Side-chain replacements in a minibinder against a Bacteroidota 3'-5' exonuclease

Target exonuclease: MPPSEFVVIDVETTNGDPLHAGIIEVAVIVHDDLQEVERWNTLVRSTRTISPFVERLTGIRSGMLVTAPTFADVAPRLGASVKDRIMVAHNVRYDMTALQQEFARTGTHFGPDTLCTERLARRLIPGLTHYNLGNLCRHLGISRGHEHRAAHDAQATLNLLLRLIQDHGSARILEAVVPGQAMMRA

Starting minibinder: MEEFRKELIKEFLEFVDRSNKDHVKIILEWFMEVLEDMGDDEGLDELEELYKKIEVANDEEIDEIIDKYL

Structure prediction before any mutation:
């Protein structure tokens, strides 16, 4: 029986450039052996300006972040949630880039094994025009909120993952896991 | 919506590191997700086409492709 210890993560950022943006919201759903064992989300205080477009899209305004924890405050809990688990996201490259930048600012390496549900869906459900989370959810009949907030998108990503496991089996899903990268030098 | 979309795309594409193909692609992927959430299928189709051109482009072609789009 292959391991099925997953952590679904979604982030919201101050703008669309994950190398230079700050994370302003994190949602985490821990799913061990197809059972949810932990769920949390938080706003994150950032020193970077939230673009007006992101404010409109997410409803997250700078005033809401004044009392939020910093990423350094969140990092230990996030690391513990990810430890020994496969990180699942719909666009892993984006989320990993944003997370790696934030962890690096705290002096910590972040490199879990990953599973990208967008790439997985391209392999398992060929022939769609778009593989964005919303289009896949509509195609599969999965409910998705209309707000661009981390908790709603993390839940949708989990539902997509569970549906793909149900339809194709855990072994096929685990074949798409990308091993994490350790730092070559400490 | 259309004017908003064009302004946002222009803002990000003007500041992206055009010498870094992966950077260009990751910003485009973010925009495609945003446009999909907004229900802008026309904008999403346009960005998908741009993404495909960037994906197969060599380094010399990327600047020209982006400039032509803007």
């Amino acid at each position: 029986m292959p391991p099925s210890e997953f952590v679904v993560i979604d982030v919201e950022t101050t703008n669309g450039d994950p190398l230079h943006a700050g994370i302003i919201e994190v949602a985490v759903i821990v799913h061990d052996d197809l059972q949810e064992v932990e769920r949390w989300n938080t706003l994150v205080r950032s020193t970077r300006t939230i673009s007006p477009f992101v404010e409109r899209l997410t409803g997250i305004r700078s005033g809401m972040l004044v009392t939020a924890p910093t990423f350094a405050d969140v990092a230990p809990r996030l690391g513990a949630s990810v430890k020994d688990r496969i990180m699942v996201a719909h666009n892993v490259r984006y989320d990993m880039t944003a997370l790696q930048q934030e962890f690096a600012r705290t002096g910590t390496h972040f490199g879990p094994d990953t599973l990208c549900t967008e790439r997985l869906a391209r392999r398992l459900i060929p022939g769609l025009t778009h593989y964005n989370l919303g289009n896949l959810c509509r195609h599969l009949g999965i409910s998705r909120g209309h707000e661009h907030r981390a908790a709603h998108d993390a839940q949708a990503t989990l539902n997509l993952l569970l549906r793909l496991i149900q339809d194709h089996g855990s072994a096929r899903i685990l074949e798409a896991v990308v091993p994490g990268q350790a730092m070559m030098r400490a | 919506m259309e004017e908003f979309r064009k302004e946002l795309i222009k803002e990000f594409l003007e500041f992206v590191d055009r010498s870094n193909k992966d950077h260009v692609k990751i910003i485009l992927e973010w925009f495609m997700e945003v446009l999909e959430d907004m229900g802008d299928d026309e904008g999403l189709d346009e960005l998908e086409e741009l993404y495909k051109k960037i994906e197969v482009a060599n380094d010399e072609e990327i600047d020209e492709i982006i400039d032509k789009y803007l």

The 70-residue binder lays its second helix across the site, with its first and third helices on either flank. The target offers a hydrophobic patch (F53, V54, L57), a loop running from N15 to L19, a helix bearing R93 and Y94, and a polar region (H130, N132, N135, R138, R144).

All structures here are models of the complex, and every binding outcome is a prediction drawn from them rather than a measurement. Each variant is made from, and compared with, the best design so far, called the working design. Below, residues belong to the binder unless marked as the target's.

1. Problem: I26 rests against target P18, R93 and Y94, while E29 hydrogen-bonds to target N91 and pairs with target R93. Are I26->V and E29->G likely to make the binder stickier? Solution: No, it is predicted to be less sticky, and both are dropped. The model finds no reliable placement. Valine may fill the space poorly, and glycine both removes a charge and tends to loosen helices.

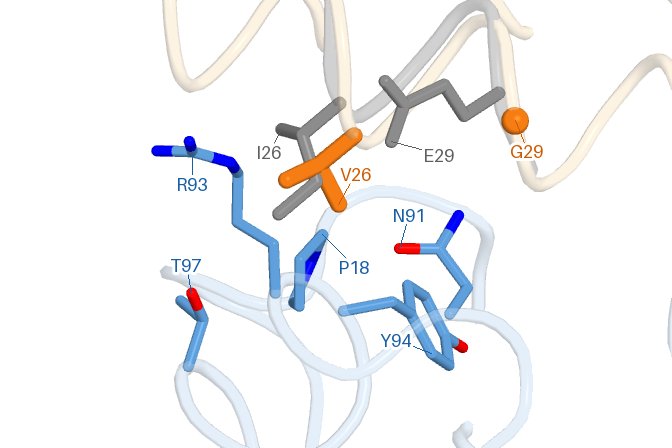
I26->V and E29->G near target P18, N91, R93 and Y94, with old side chains gray, new ones orange and target residues blue. These views use one predicted model apiece and draw its polar contacts as dashes; the discussion ignores those that don't recur across predictions.

2. Problem: E33 grazes target H90 and N91, and M38 leans on target F53. Would one anticipate weaker binding with E33->D and M38->V? Solution: No, comparable binding is predicted, and the working design stands. D33 only brushes target N91 and N132, and V38 has no lasting contact, suggesting that the methionine contributes little.

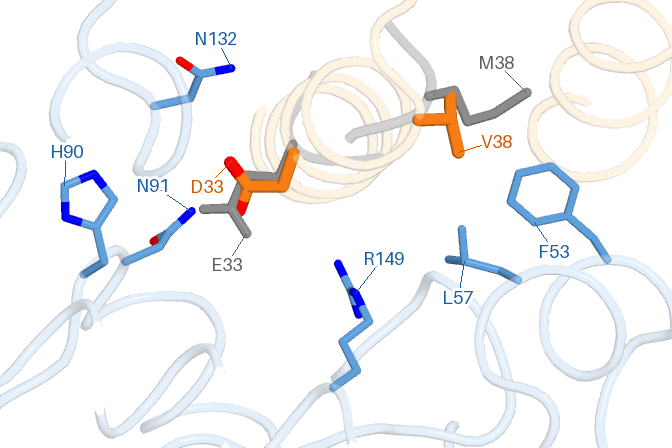
E33->D and M38->V near target F53, H90, N91 and N132.

3. Problem: K25 lies near the similarly charged target R93, which I26 touches along with target P18 and Y94. Could you say whether K25->H with I26->F is favorable for binding? Solution: It is predicted to be unfavorable and is discarded. No dependable complex emerges. Phenylalanine may be too bulky here, outweighing any relief of repulsion, although histidine could share the blame.

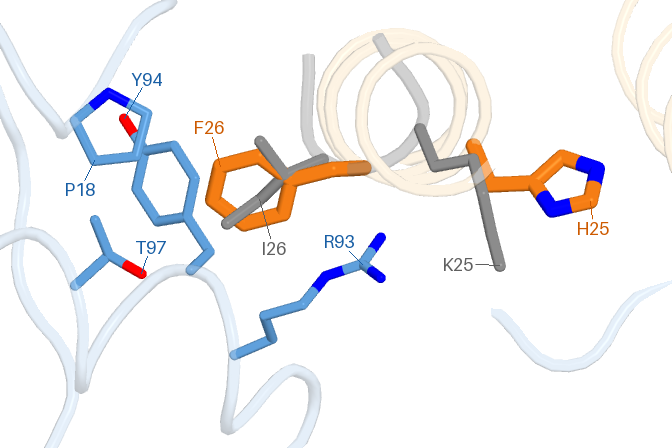
K25->H and I26->F near target P18, R93 and Y94.

4. Problem: F4, in the first helix, touches target F53 and R56. E36 meets target N132, G134 and N135 and forms salt bridges with target R138 and R144. Should F4->W with E36->Y count as a gain-of-binding variant? Solution: No, the computed effect is neutral, and neither is kept. W4 retains the same partners. Y36 loses the salt bridges but reaches target H130 and hydrogen-bonds to target N135 and R138, perhaps an even trade.

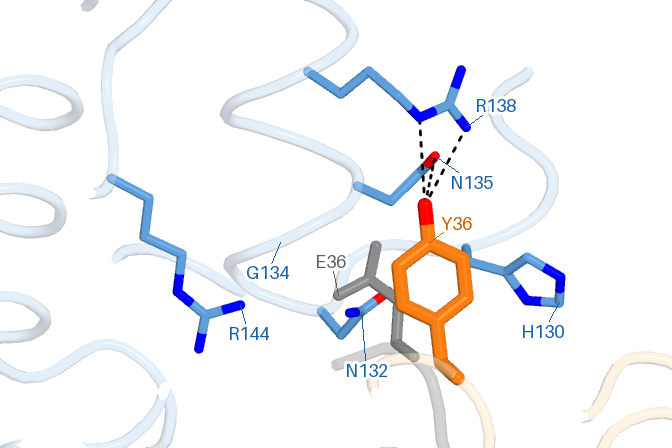
E36->Y among target H130, N132, N135, R138 and R144.

5. Problem: F12 has no persistent target contact, whereas H23 hydrogen-bonds to target D17 and touches target L19. Are F12->K and H23->V likely to increase stickiness? Solution: No, the binder is predicted to be far less sticky, so both are rejected. Its placement becomes uncertain. Valine cannot supply the histidine's hydrogen bond, and lysine may disturb the binder's own hydrophobic packing.

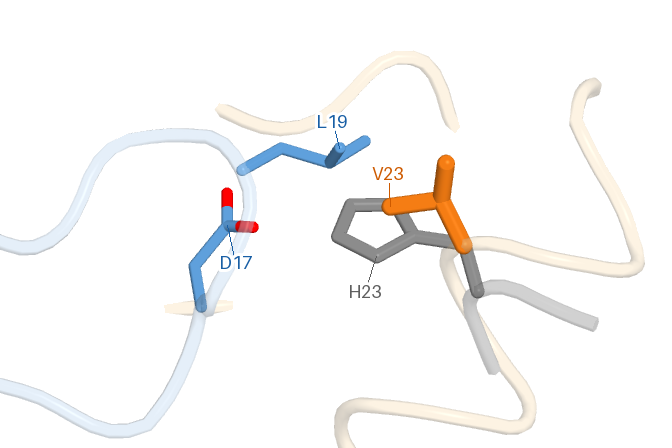
H23->V beside target D17 and L19.

6. Problem: F4 sits on target F53 and R56. D37 pairs with target R144 and hydrogen-bonds to target H148, close to the acidic target D153. Would one expect F4->Y with D37->L to bind less well? Solution: Yes, weaker binding is expected, and the variant is set aside. No trustworthy binding mode is found. Leucine plausibly suits these charged surroundings poorly, but the tyrosine's effect cannot be separated.

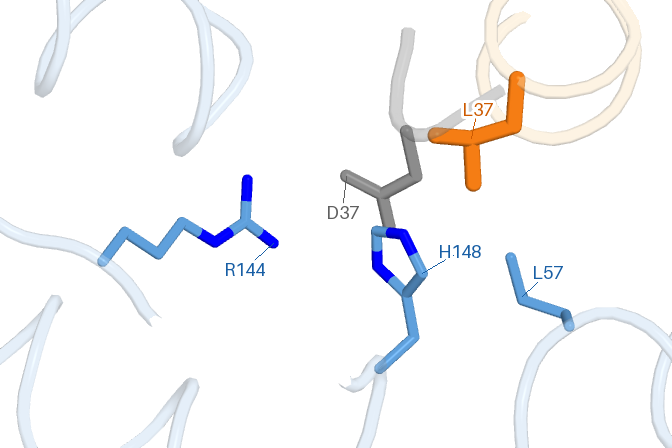
D37->L near target L57, R144 and H148.

7. Problem: L8 touches target F53, and E29 engages target N91 and R93. Is L8->Q with E29->R a favorable change? Solution: It is predicted to be neither favorable nor harmful, and is not adopted. Q8 still touches target F53, while R29 pairs with target E118, near the positive target R122. One salt bridge apparently substitutes for another.

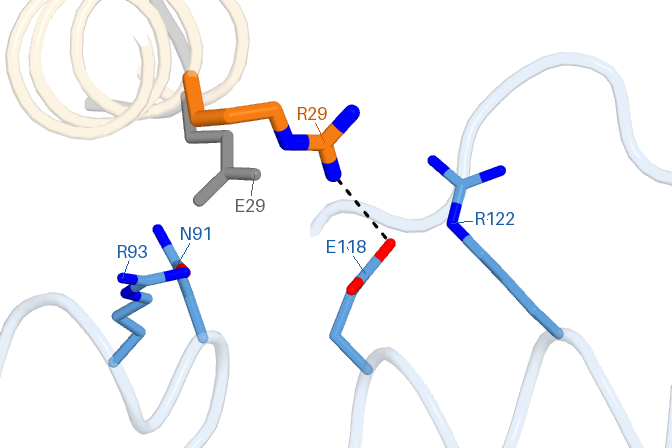
E29->R among target N91, R93, E118 and R122.

8. Problem: E36, late in the second helix, touches target N132 and G134, hydrogen-bonds to the backbone of target N135 and pairs with target R138 and R144. Should E36->D be considered a gain-of-binding variant? Solution: Yes, it gains predicted binding and becomes the working design. D36 keeps those contacts and adds hydrogen bonds to the target's G134 backbone and N135 side chain. E33 also bonds to target N132, and D41 to target N135. The shorter acid probably fits more snugly against the start of this target helix.

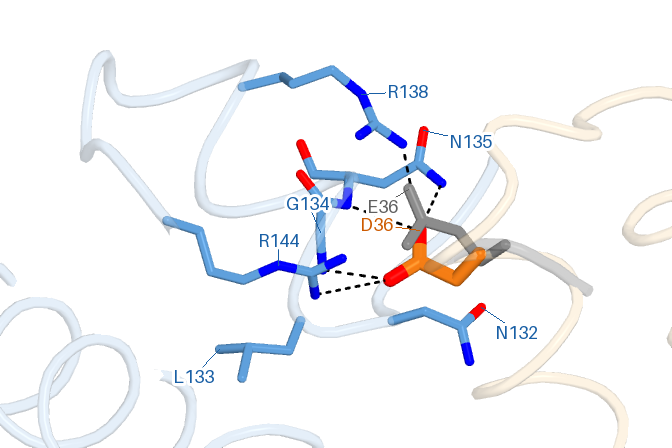
E36->D beside target N132, G134, N135, R138 and R144.

9. Problem: E29 engages target N91 and R93, and D37 now pairs with target R144 and R149. Are E29->K and D37->E likely to make the binder stickier? Solution: Yes, it is predicted to be stickier, and both are carried forward. K29 pairs with target E118 despite nearby target R122. E37 retains the bridge to target R144 and remains near target D153. Elsewhere, E33 bonds to the backbone of target L133, and D41 loses its hydrogen bond. The helix may sit better, though neither replacement can be credited alone.

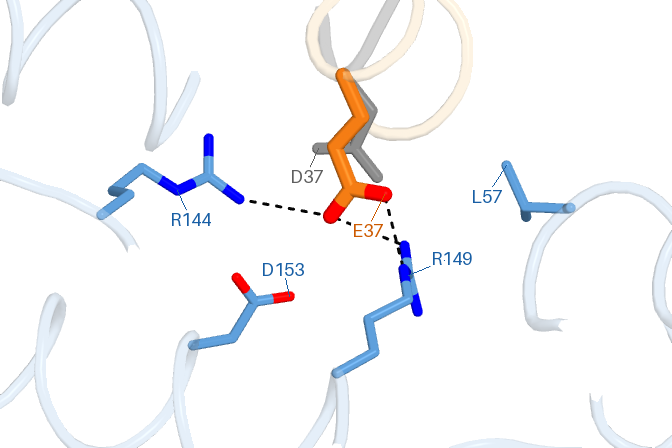
D37->E near target R144, R149 and D153.

10. Problem: E33 hydrogen-bonds to target N132 and L133, and E37 pairs with target R144. Would one anticipate poorer binding from E33->R with E37->N? Solution: No, similar binding is predicted, and the working design stays. R33 forms salt bridges with target D10, E12 and D153, while N37 hydrogen-bonds to target R144 and H148. These gains may merely repay the lost contacts and the cost of stripping water from charges.

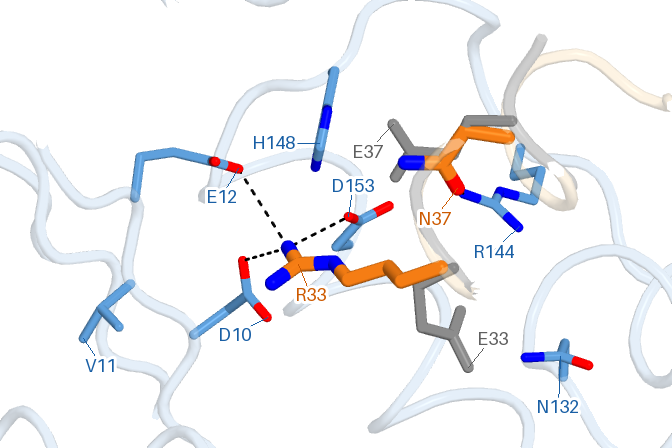
E33->R and E37->N among target D10, E12, R144, H148 and D153.

11. Problem: M32 scarcely reaches target N132, and E37 pairs with target R144. Could you say whether M32->W with E37->D favors binding? Solution: It is predicted to be strongly unfavorable and is dropped. W32 only skims target R122 and H130, while D37 keeps the salt bridge and bonds to target H148. Hydrogen bonds from E33 to target N132 and from D36 to the target N135 backbone disappear. Since earlier working designs tolerate D37, the bulky tryptophan is a suspect, but the contacts hardly explain so large a loss.

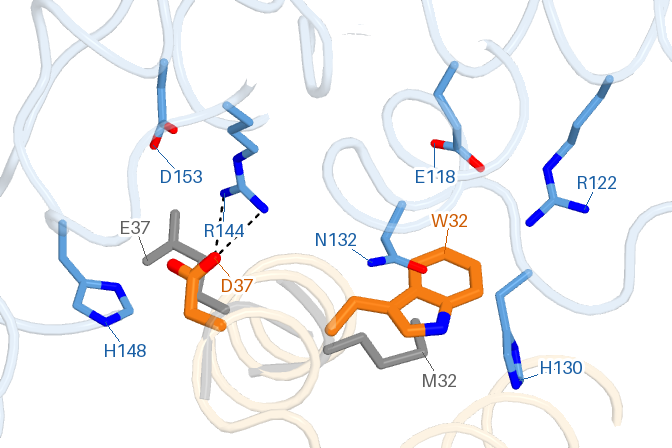
M32->W and E37->D near target R122, H130, N132, R144 and H148.

12. Problem: E7, in the first helix, touches target F53 and pairs with target R56, and V34 rests on target F53 and L57. Is E7->M with V34->A a gain-of-binding variant? Solution: Yes, computed binding improves, and both join the working design. M7 lies across target P52, F53 and R56, while A34 keeps the valine's partners. F4, E11 and I27 gain contacts with target R56, N15 and G16, respectively. Broader hydrophobic cover, a closer approach allowed by alanine, or both may outweigh the lost salt bridge.

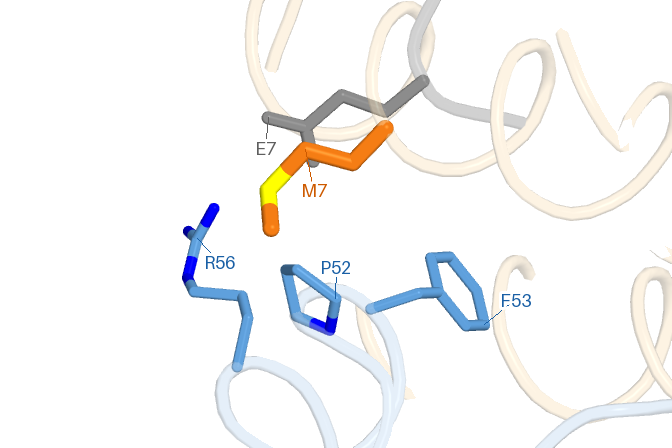
E7->M beside target P52, F53 and R56.

13. Problem: I26 nestles against target P18, R93 and Y94. Is I26->T likely to add stickiness? Solution: No, the binder is predicted to be less sticky, so isoleucine stays. T26 gains a hydrogen bond from its backbone to target N91 but loses touch with target P18. This spot seems to need more nonpolar surface than threonine offers.

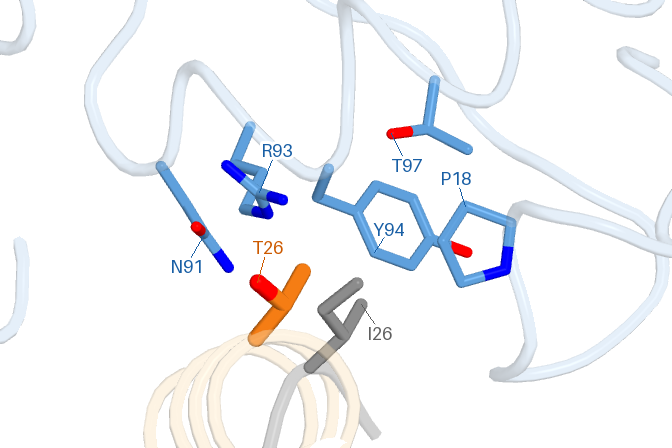
I26->T near target P18, N91, R93 and Y94.

14. Problem: L44, in the third helix, lies against target H130 and N132. Would one expect L44->E to bind less well? Solution: Yes, weaker binding is expected, and leucine is retained. E44 hydrogen-bonds to target N132 and N135, but E33 loses its bond to target N132 while gaining a salt bridge to target R144. The new polar contacts probably fail to compensate for leucine's packing.

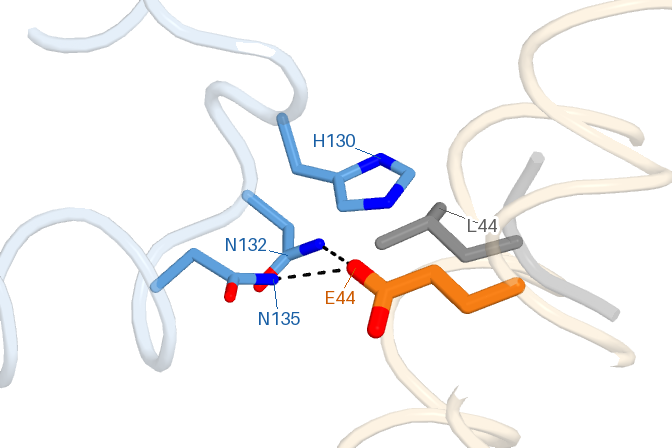
L44->E beside target H130, N132 and N135.

15. Problem: E48, one turn further along, touches and hydrogen-bonds to target H130. Is E48->Q favorable for binding? Solution: The prediction is neutral, and glutamate remains. Q48 preserves those contacts and adds a hydrogen bond to the backbone of target T129, so the charge appears dispensable.

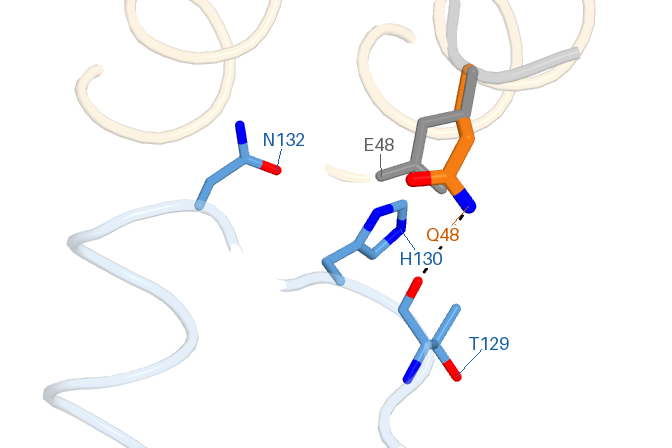
E48->Q near target T129, H130 and N132.

16. Problem: I26 touches target P18, R93 and Y94, while W30, midway along the second helix, spans target N15, G16, F53, V54 and Y94. Should I26->T with W30->A be considered a gain-of-binding variant? Solution: No, it loses a great deal of predicted binding and is rejected. T26 no longer reaches target P18, and A30 touches only target Y94. The loss exceeds that from I26->T alone, suggesting that the tryptophan ring is an anchor.

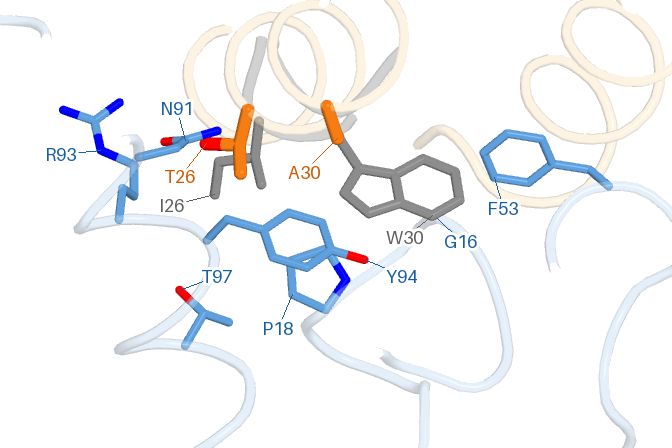
I26->T and W30->A among target G16, P18, F53, R93 and Y94.

The best design overall is variant 12, which carries E7->M, E29->K, V34->A, E36->D and D37->E. It is predicted to bind far better than the starting design, and its interface is modeled with confidence.

Final minibinder: MEEFRKMLIKEFLEFVDRSNKDHVKIILKWFMEALDEMGDDEGLDELEELYKKIEVANDEEIDEIIDKYL

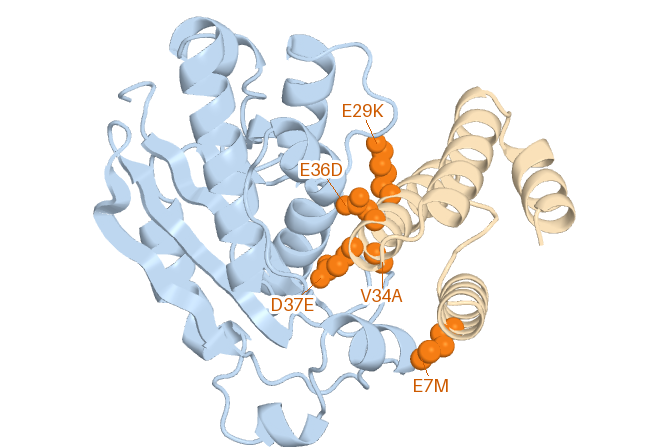
The whole final complex, with the target pale blue, the binder pale orange and side chains that differ from the start as orange spheres.

The predictions favor a hydrophobic center on the second helix, with a large aromatic W30 between target F53 and Y94 and an aliphatic I26 against target P18. They also favor M7 together with a small A34 around target F53, and a nonpolar L44 against target H130 and N132.

On the polar side, the clearest preference is for a short acid, D36, engaging target G134, N135, R138 and R144. K29 and E37, facing target E118 and R144, are favored as a pair. Positions 8, 33, 38 and 48 appear more forgiving, and extra polar contacts do not by themselves ensure better predicted binding.

The predictions argue against shrinking W30, putting threonine at position 26 or placing an acid at position 44. On the weaker evidence of paired replacements, they also discourage valine or phenylalanine at 26, glycine at 29, tryptophan at 32, leucine at 37, and giving up F12 and H23.